Edits to a minibinder against a bacterial GlcNAc-PI de-N-acetylase

A histidine stands at the end of a row of nonpolar side chains on one helix of the target, a bacterial GlcNAc-PI de-N-acetylase. This row, a neighbouring helix and the nearby strand and loops form the site addressed by an 81-residue helical minibinder. All structures and effects on binding described here are computed estimates, plausible but never measured.

Target sequence: MKKSRKTRLIIMAHPDDPELSSGGTIAQWVQEGDVHYIIVSCGEKGTWDRNASPFMVAETREKEARSAARFLGVKKVVFLRKPDGAVDAEGCLKIELAVLIRHLKPYTIVTNDPWYRMFHPDHRATGHAVIEAIMIARDWHFCLSLVEVGLKPYRPRELLLTPTDRATFINDITTTYAKKMKAIKCHKSQLKLLPNWERRITQYLMDYGKKINATYAEGFHKMRV

Starting binder sequence: DDDDDGFDQRVRQKILAAAVFAKLYEETDDPEDKKELKKILKKFLKFFKRHEKKSKNSKFKKELKRWIRLLERWLKRDRRR

The two are predicted to dock like this:
């Protein structure tokens, strides 16, 4: 057994983001300590079927995300259920995240890179909200009322942003690649929308692997916080 | 700066936090986590009851009463295990 366990918290916009971005690394981290997920939106717009109910899509994606998380050994999965496409970093999200950070006390936080050029507004809003929530969570003078209920200031040690075009930390996932791919397969409703997904994801991981002389790797922009 | 009364804003922050803990309570199966979350939610309930009595804003008192009833209902559900 490990003498010191590090808690890792994955905060992502959409239900399949954790496995797609970090599944190989998560599979390693669950052997070192607790891993928790916070999924900000329900992903109810993740279909091209005009007859699909947004509620039914959200329920399906939530079930798939729980199956993937369970397969990887993730301890908690929290859905904030913000409307897909309407995540707002300025609203109450940053306070909700700060509460969760103080409660869960993560050493490492992983989230969407808000400066990455992919144009999904939920990813940008989530990444910005997480960055602000980290500042709120560690600020003794901010939200003094939370101290009254036992939520003391807490400072995480590191923030990892992914996907990113500015990777500064590349993690070899060769030994957990197969586990990543199996976890991704839990997202059945989404994979049928993505032809050749296995080949495309594998190539992406191989491109990162080449950078560190490994078969497969995941890339992150790492910040000390 | 959104409110005329800093008292009400601090209570609204606690309402947001309580909503987060209610979500955690609904989603966990671990008995030790439920026990801890229940203690935290009871602290929020005690706080909201005290502030409901002290508030001079009738609209805000009504909002607090709604949250008190929601918290009481969530805590009652746990007894059905």
């Amino acid at each position: 057994m490990k003498k010191s366990r590090k808690t890792r918290l994955i905060i992502m916009a959409h239900p399949d983001d954790p496995e797609l971005s970090s599944g190989g690394t998560i599979a390693q981290w669950v052997q070192e300590g607790d891993v928790h997920y916070i999924i900000v939106s329900c992903g109810e717009k993740g279909t091209w079927d005009r007859n699909a109910s947004p509620f039914m899509v959200a329920e399906t994606r939530e079930k798939e995300a729980r199956s993937a998380a369970r397969f990887l050994g993730v301890k908690k999965v929290v859905f904030l259920r913000k409307p897909d496409g309407a995540v707002d970093a300025e609203g109450c999200l940053k306070i909700e995240l700060a509460v969760l950070i103080r409660h869960l006390k993560p050493y490492t936080i992983v989230t969407n890179d808000p400066w990455y050029r992919m144009f999904h507004p939920d990813h940008r809003a989530t990444g910005h909200a997480v960055i602000e929530a980290i500042m709120i969570a560690r600020d003794w003078h901010f939200c003094l009322s939370l101290v009254e209920v036992g939520l003391k200031p807490y400072r995480p040690r590191e923030l990892l942003l992914t996907p990113t075009d500015r990777a500064t930390f590349i993690n070899d996932i060769t030994t957990t690649y197969a586990k990543k791919m199996k976890a991704i397969k839990c997202h059945k409703s989404q994979l049928k929308l993505l032809p050749n997904w296995e080949r495309r994801i594998t190539q992406y991981l191989m491109d990162y692997g080449k950078k560190i002389n490994a078969t497969y790797a995941e890339g992150f922009h790492k910040m000390r916080v | 700066d959104d409110d005329d009364d800093g008292f009400d804003q601090r209570v609204r922050q606690k309402i947001l936090a309580a909503a987060v803990f209610a979500k955690l309570y609904e989603e966990t199966d671990d008995p030790e986590d439920k026990k801890e979350l229940k203690k935290i939610l009871k602290k929020f309930l005690k706080f909201f009851k005290r502030h409901e009595k002290k508030s001079k804003n009738s609209k805000f008192k009504k909002e607090l009463k709604r949250w008190i009833r929601l918290l009481e209902r969530w805590l009652k559900r746990d007894r059905r295990r």

At the start, binder helix 1 lays L16, A17, V20, F21 and L24 along the row formed by target C92, I95, V99, L100 and H103. On the same helix, K14 reaches target S145 and E148, and E27 pairs with target R66 and R81. From helix 2, F44 rests on target V149 and D33 pairs with target K76. Each mutant is compared with the parent sequence, meaning the best design up to that point. Residues belong to the binder unless marked as the target's.

1. A17→R, F21→D and D33→E together greatly reduce predicted binding. In the parent sequence, A17 and F21 cover target V99, F21 also meets target H103 and L151, and D33 forms a salt bridge with target K76. The mutant cannot be placed reliably on the target. Putting charges on a nonpolar patch is a likelier cause than lengthening an acid, although the edits are not separated.

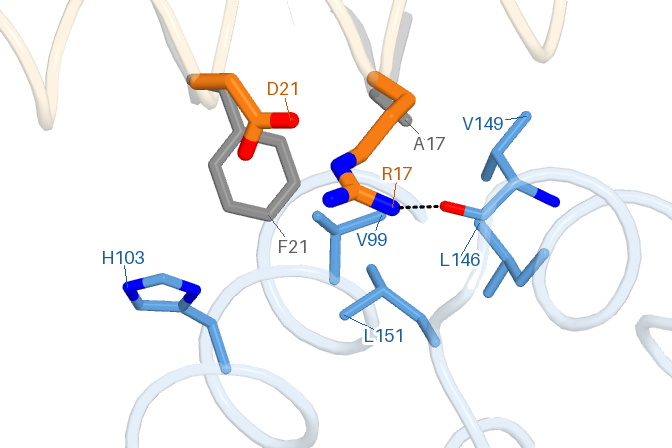
A17→R and F21→D near target V99, H103 and L151, with old side chains in gray, new ones in orange and target residues in blue. Throughout, dashed lines are the polar contacts of just the one model drawn; the description keeps to bonds found in a majority of the models.

2. Q13→Y leaves predicted binding essentially unchanged. The glutamine only grazes the target around F142 and C143, whereas the tyrosine lies against target I95 and C143. Elsewhere, R10 gains contact with target S145 and E27 with target V78, but L24 leaves target L100. Gains and losses may cancel, and the edit is not kept.

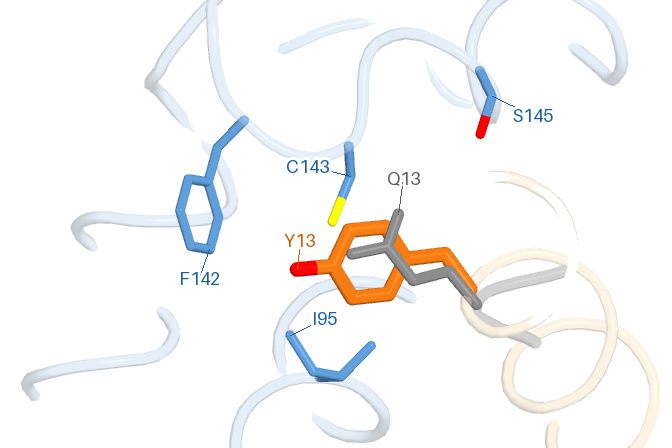
Q13→Y beside target I95, F142, C143 and S145.

3. With Q13→Y and L37→Y combined, predicted binding is improved. Y13 settles against target I95 and F142, and Y37 rests on target H103, which the leucine hardly reaches. Because Q13→Y alone makes no clear difference, the gain points to Y37, by itself or in cooperation with Y13. An aromatic ring offers a broad surface that plausibly suits the flat histidine side chain. Both edits enter the parent sequence.

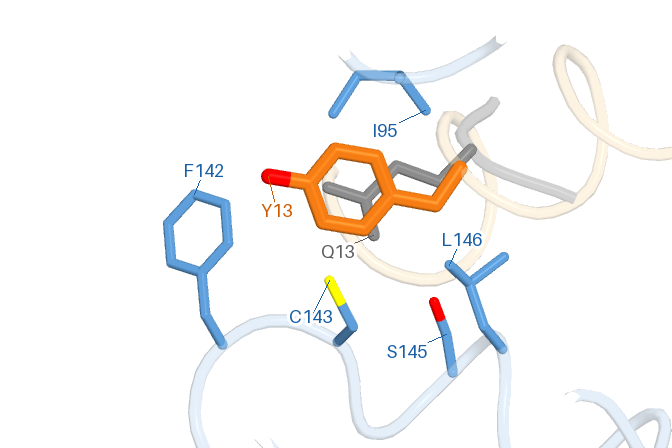
Q13→Y among target I95, F142, C143 and L146.

4. Y13→M, V20→P and L24→R greatly reduce predicted binding. The parent sequence has Y13 against target I95 and F142, V20 against target E96, V99 and L100, and L24 against target V78 and L100. No dependable bound arrangement emerges for the mutant. Proline probably disrupts helix 1 in the middle of the interface, and arginine brings charge to a nonpolar contact, but the share of each edit is unknown.

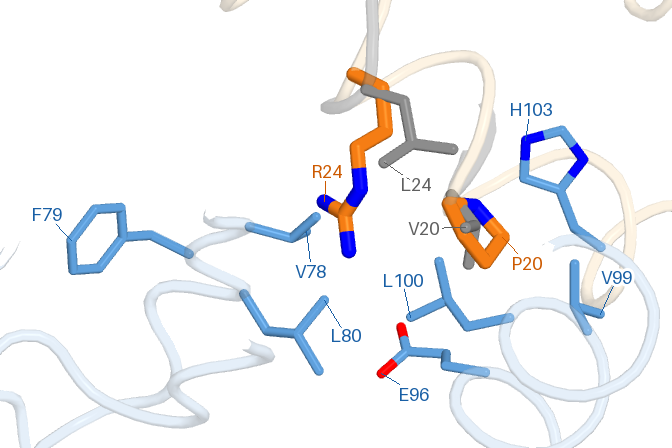
V20→P and L24→R, overlaid on the parent's bound position, near target V78, E96, V99 and L100.

5. For K23→A with L24→F, predicted binding is greatly reduced. Beforehand, K23 only brushes target L80 and E96, while L24 sits against target V78 and L100. Afterwards, the binder's position is too uncertain to assign contacts. Phenylalanine preserves nonpolar character, so its rigid bulk may be a poor fit, though the loss of the lysine could also matter.

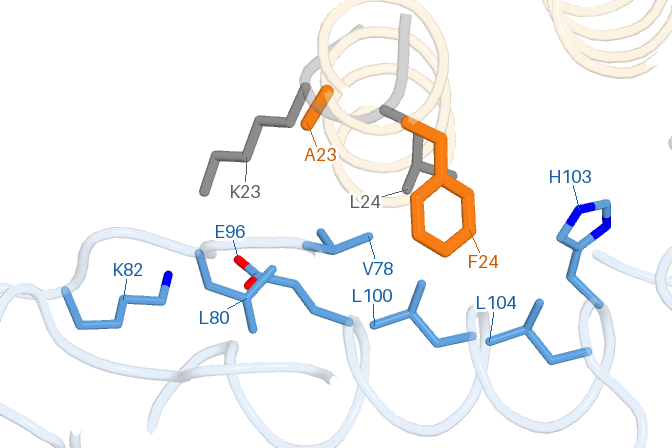
K23→A and L24→F near target V78, L80, E96 and L100.

6. The pair Y13→W and F44→V reduces predicted binding. W13 retains the tyrosine's partners, target I95 and F142, and V44 still meets target V149. R10 gains a salt bridge with target E148, while K14 loses its packing against target S145. These shifts do not clearly explain the result. Valine covers less surface than phenylalanine and favors helices less, but the larger ring at position 13 may equally be responsible.

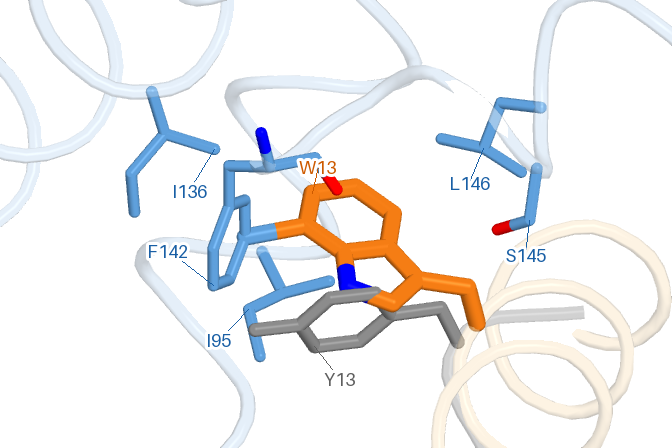
Y13→W beside target I95, F142 and L146.

7. R10→Q improves predicted binding. The arginine already lies against target S145 and hydrogen-bonds to it through the binder backbone. Glutamine keeps these interactions and adds hydrogen bonds to both the backbone and the side chain of that serine. Its shorter, neutral amide can donate and accept, which appears to suit this small polar spot. Q10 is carried forward.

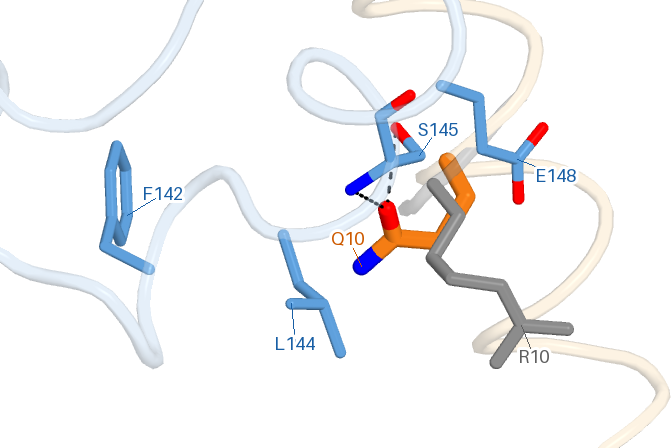
R10→Q near target F142, L144, S145 and E148.

8. L16→I, E32→K and F47→L together improve predicted binding. Position 16 stays on target I95 and trades target C92 for E96. L47 lies against target S145, whereas the phenylalanine only skims target E148, and position 32 stays clear of the target in either form. In addition, K14 meets target C143 and R50 pairs with target E148, while E27 loses its bridge to target R66. Helix 2 may now sit better against the target, but no single edit can be credited. All three join the parent sequence.

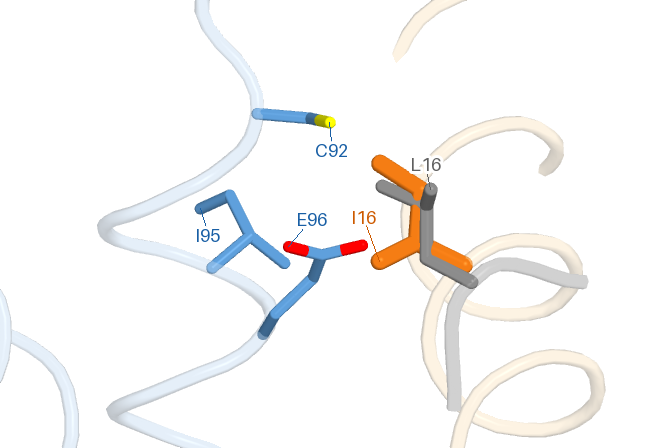
L16→I beside target C92, I95 and E96.

9. With Y13→H, A17→K and L47→R, predicted binding is greatly reduced. The replaced side chains lie against target I95, F142 and C143 (Y13), target V99 (A17) and target S145 (L47). The mutant yields no trustworthy complex. Every edit makes a packed position more polar, and, as in mutant 1, a long charged side chain at position 17 is a plausible but unisolated cause.

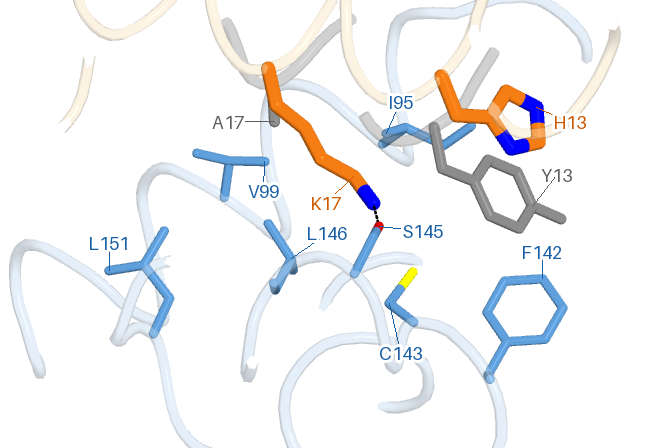
Y13→H and A17→K near target I95, V99, F142 and C143.

10. D5→E, K14→E and K43→R improve predicted binding. Position 5 makes no lasting contact before or after. E14 preserves the lysine's hydrogen bond to target S145 but gives up its contact with target C143. R43 stays against target V149 and adds a hydrogen bond to its backbone, a natural role for a guanidinium group with its long reach. That bond may contribute to the gain, which comes despite L24 losing target L100. All three edits are retained.

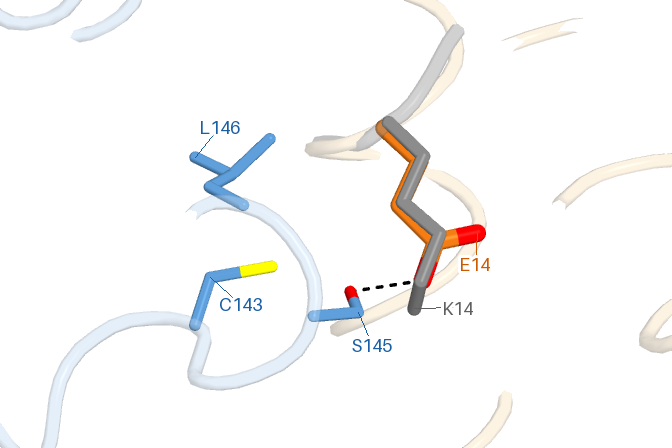
K14→E beside target C143, S145 and L146.

11. K76→A leaves predicted binding effectively unchanged. This binder lysine, distinct from target K76, lies on helix 3, and neither it nor the alanine engages the target. Its side chain therefore seems dispensable for the interface. The parent sequence stays as it is.

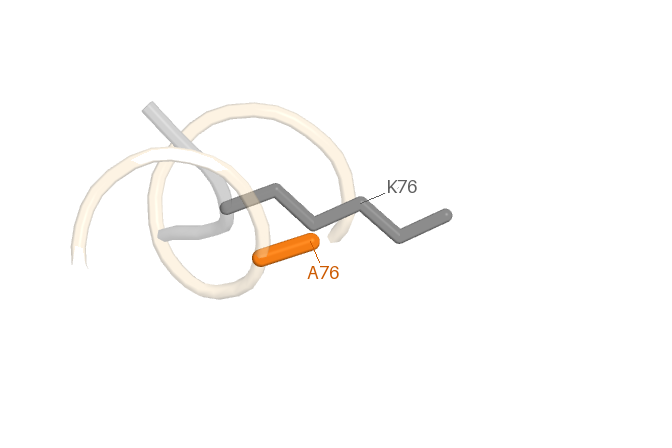
K76→A on the binder, with no target residue near enough to draw.

12. When E36→T accompanies K76→A, predicted binding is again about the same. E36 rests against target H103, and the shorter threonine scarcely reaches it, while position 76 remains away from the target. The glutamate's contact appears to add little, perhaps because F21 and Y37 also cover the histidine. Neither edit is kept.

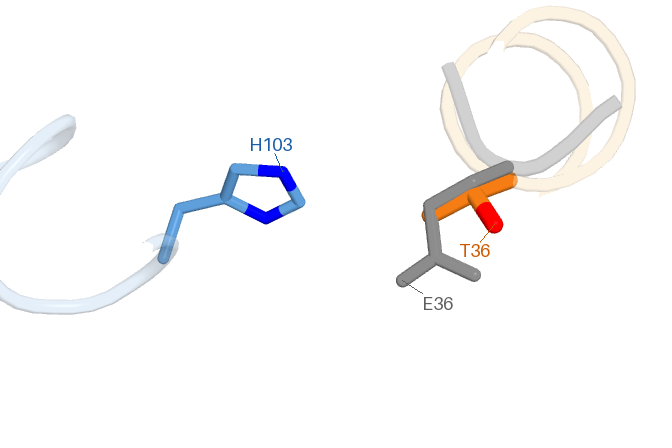
E36→T beside target H103.

13. E26→D with E36→T produces no clear change in predicted binding. Neither acid at position 26 holds a contact with the target, and T36 again draws back from target H103. This supports the view that E36 is peripheral, and the parent sequence stands.

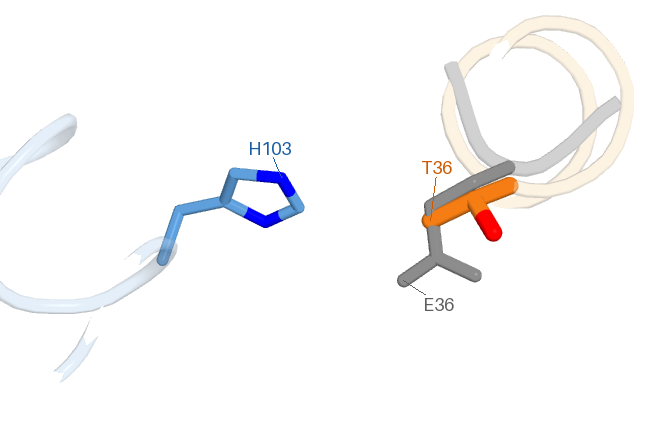
The E36→T edit of this mutant, with target H103.

14. A17→L and E27→A greatly reduce predicted binding. The leucine extends the alanine's contact with target V99 to target I95 and L146, while A27 forfeits the salt bridge with target R81. E14 gains target C143 and F44 gains target L151, but Y13 loses target C143. Additional contacts need not mean a better fit: leucine may crowd a space suited to alanine. The missing salt bridge is an equally possible cause.

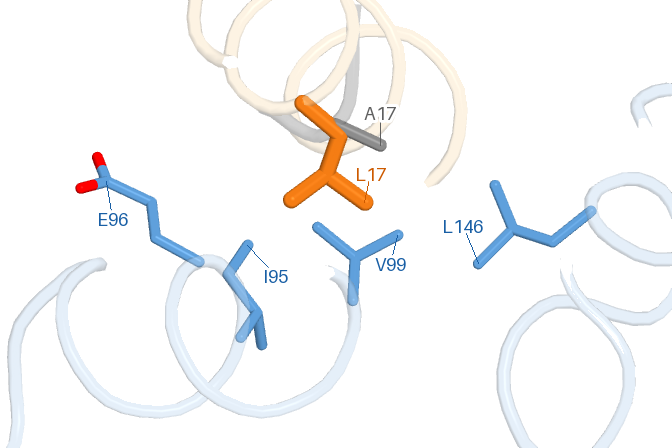
A17→L among target I95, E96, V99 and L146.

15. The reversion E14→K reduces predicted binding. Lysine keeps the hydrogen bond to target S145 and regains target C143, yet R43 loses its hydrogen bond to the backbone of target V149. This single edit shows that glutamate is preferred here in the present sequence. The effect may be indirect, with the charge at position 14 influencing how the basic residues of helix 2 sit against the target.

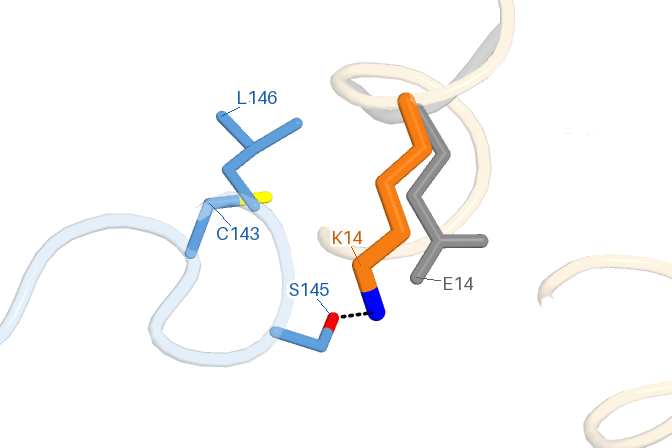
E14→K beside target C143, S145 and L146.

16. For V20→L, E27→D and L64→K, predicted binding is reduced. L20 adds target V99 to the valine's contacts with target E96 and L100, and D27 preserves the bridge to target R81. E36 also gains a salt bridge with target K76 and a hydrogen bond to target H103. These contacts do not account for the decline. Position 64, on helix 3, reaches the target in neither form, but a lysine there might weaken the binder's own packing.

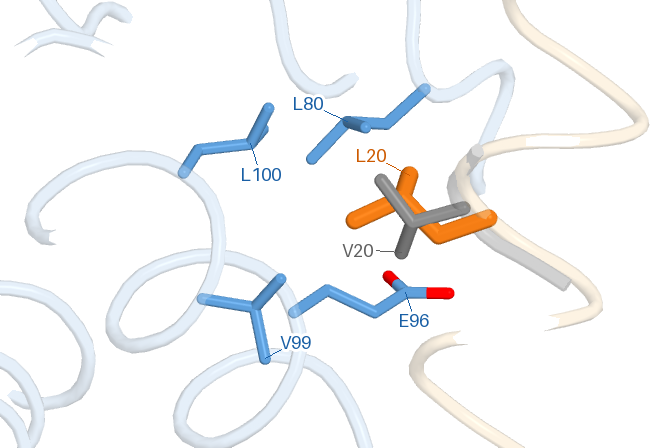
V20→L near target L80, E96, V99 and L100.

17. E14→R together with K23→E greatly reduces predicted binding. R14 lies against target S145 and still hydrogen-bonds to it. In the present parent sequence, K23 donates a hydrogen bond to the backbone of target L80; E23 cannot, and pairs with target R81 instead. E27 regains its bridge to target R66. The new salt bridges evidently do not compensate. A basic residue at position 14 is also unfavorable in mutant 15, and the lost backbone bond may deepen the effect.

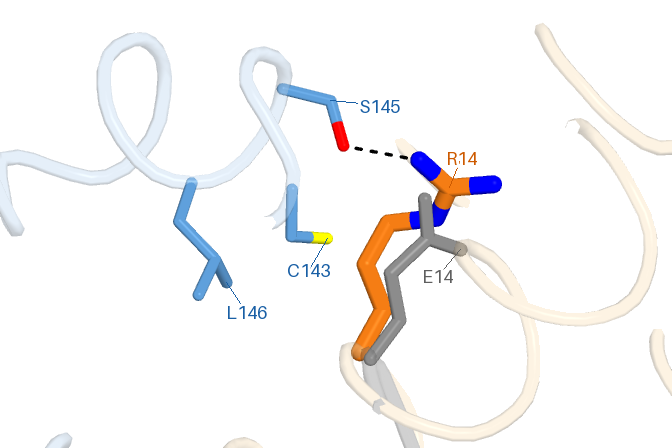
E14→R beside target C143, S145 and L146.

18. With E36→Q and F44→A, predicted binding is greatly reduced. Q36 keeps only a faint contact with target H103, and A44 largely vacates the surface that the phenylalanine covers on target L146 and V149. R43 loses its bond to the backbone of target V149 and I16 leaves target C92, although L24 recovers target L100. Since threonine at position 36 is tolerated, the missing ring is the likelier cause, in line with the decline that accompanies F44→V.

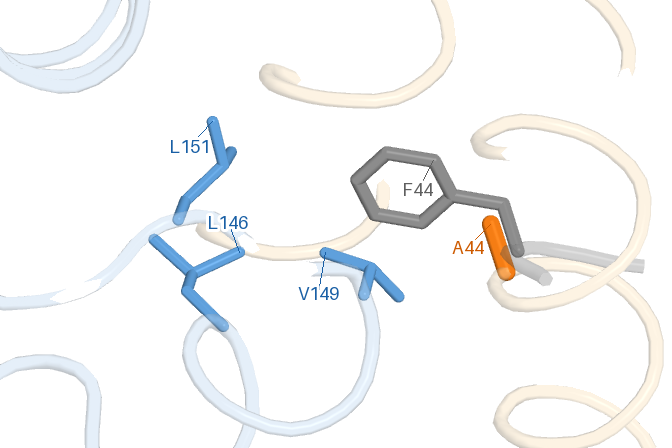
F44→A near target L146, V149 and L151.

The best design overall is mutant 10, whose predicted binding is greatly improved over the start and whose modelled interface is confident. It carries D5→E, R10→Q, Q13→Y, K14→E, L16→I, E32→K, L37→Y, K43→R and F47→L.

Final binder sequence: DDDDEGFDQQVRYEIIAAAVFAKLYEETDDPKDKKEYKKILKRFLKLFKRHEKKSKNSKFKKELKRWIRLLERWLKRDRRR

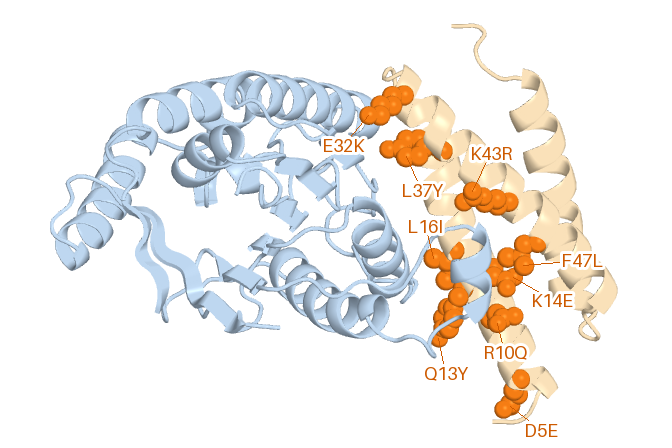
The final complex, with the target in pale blue, the binder in pale orange and side chains that differ from the start as orange spheres.

The predictions favor a binder that covers the target's nonpolar row with closely fitted side chains from helix 1. Y13 and I16 meet target I95, the small A17 faces target V99, V20 meets target L100, and L24 reaches target V78. Aromatic F21 and Y37 lie against target H103, and a large nonpolar residue, F44, covers target L146 and V149.

Around this core, the predictions favor glutamine at position 10 and glutamate at position 14 beside target S145, the two preferences established by single edits. L47 also rests on that serine. K23 and R43 donate hydrogen bonds to the target backbone at L80 and V149, while E27, D33 and R50 pair with target R81, K76 and E148, respectively. Positions 26, 36 and 76 tolerate the substitutions tried.

The edits to avoid, inferred mostly from combined mutants, are charges at positions 17, 21 and 24, proline within helix 1, added bulk at positions 17, 20 and 24, a smaller residue at position 44, and a basic residue at position 14. Removing K23 or the acid at position 27 also accompanies large losses in predicted binding.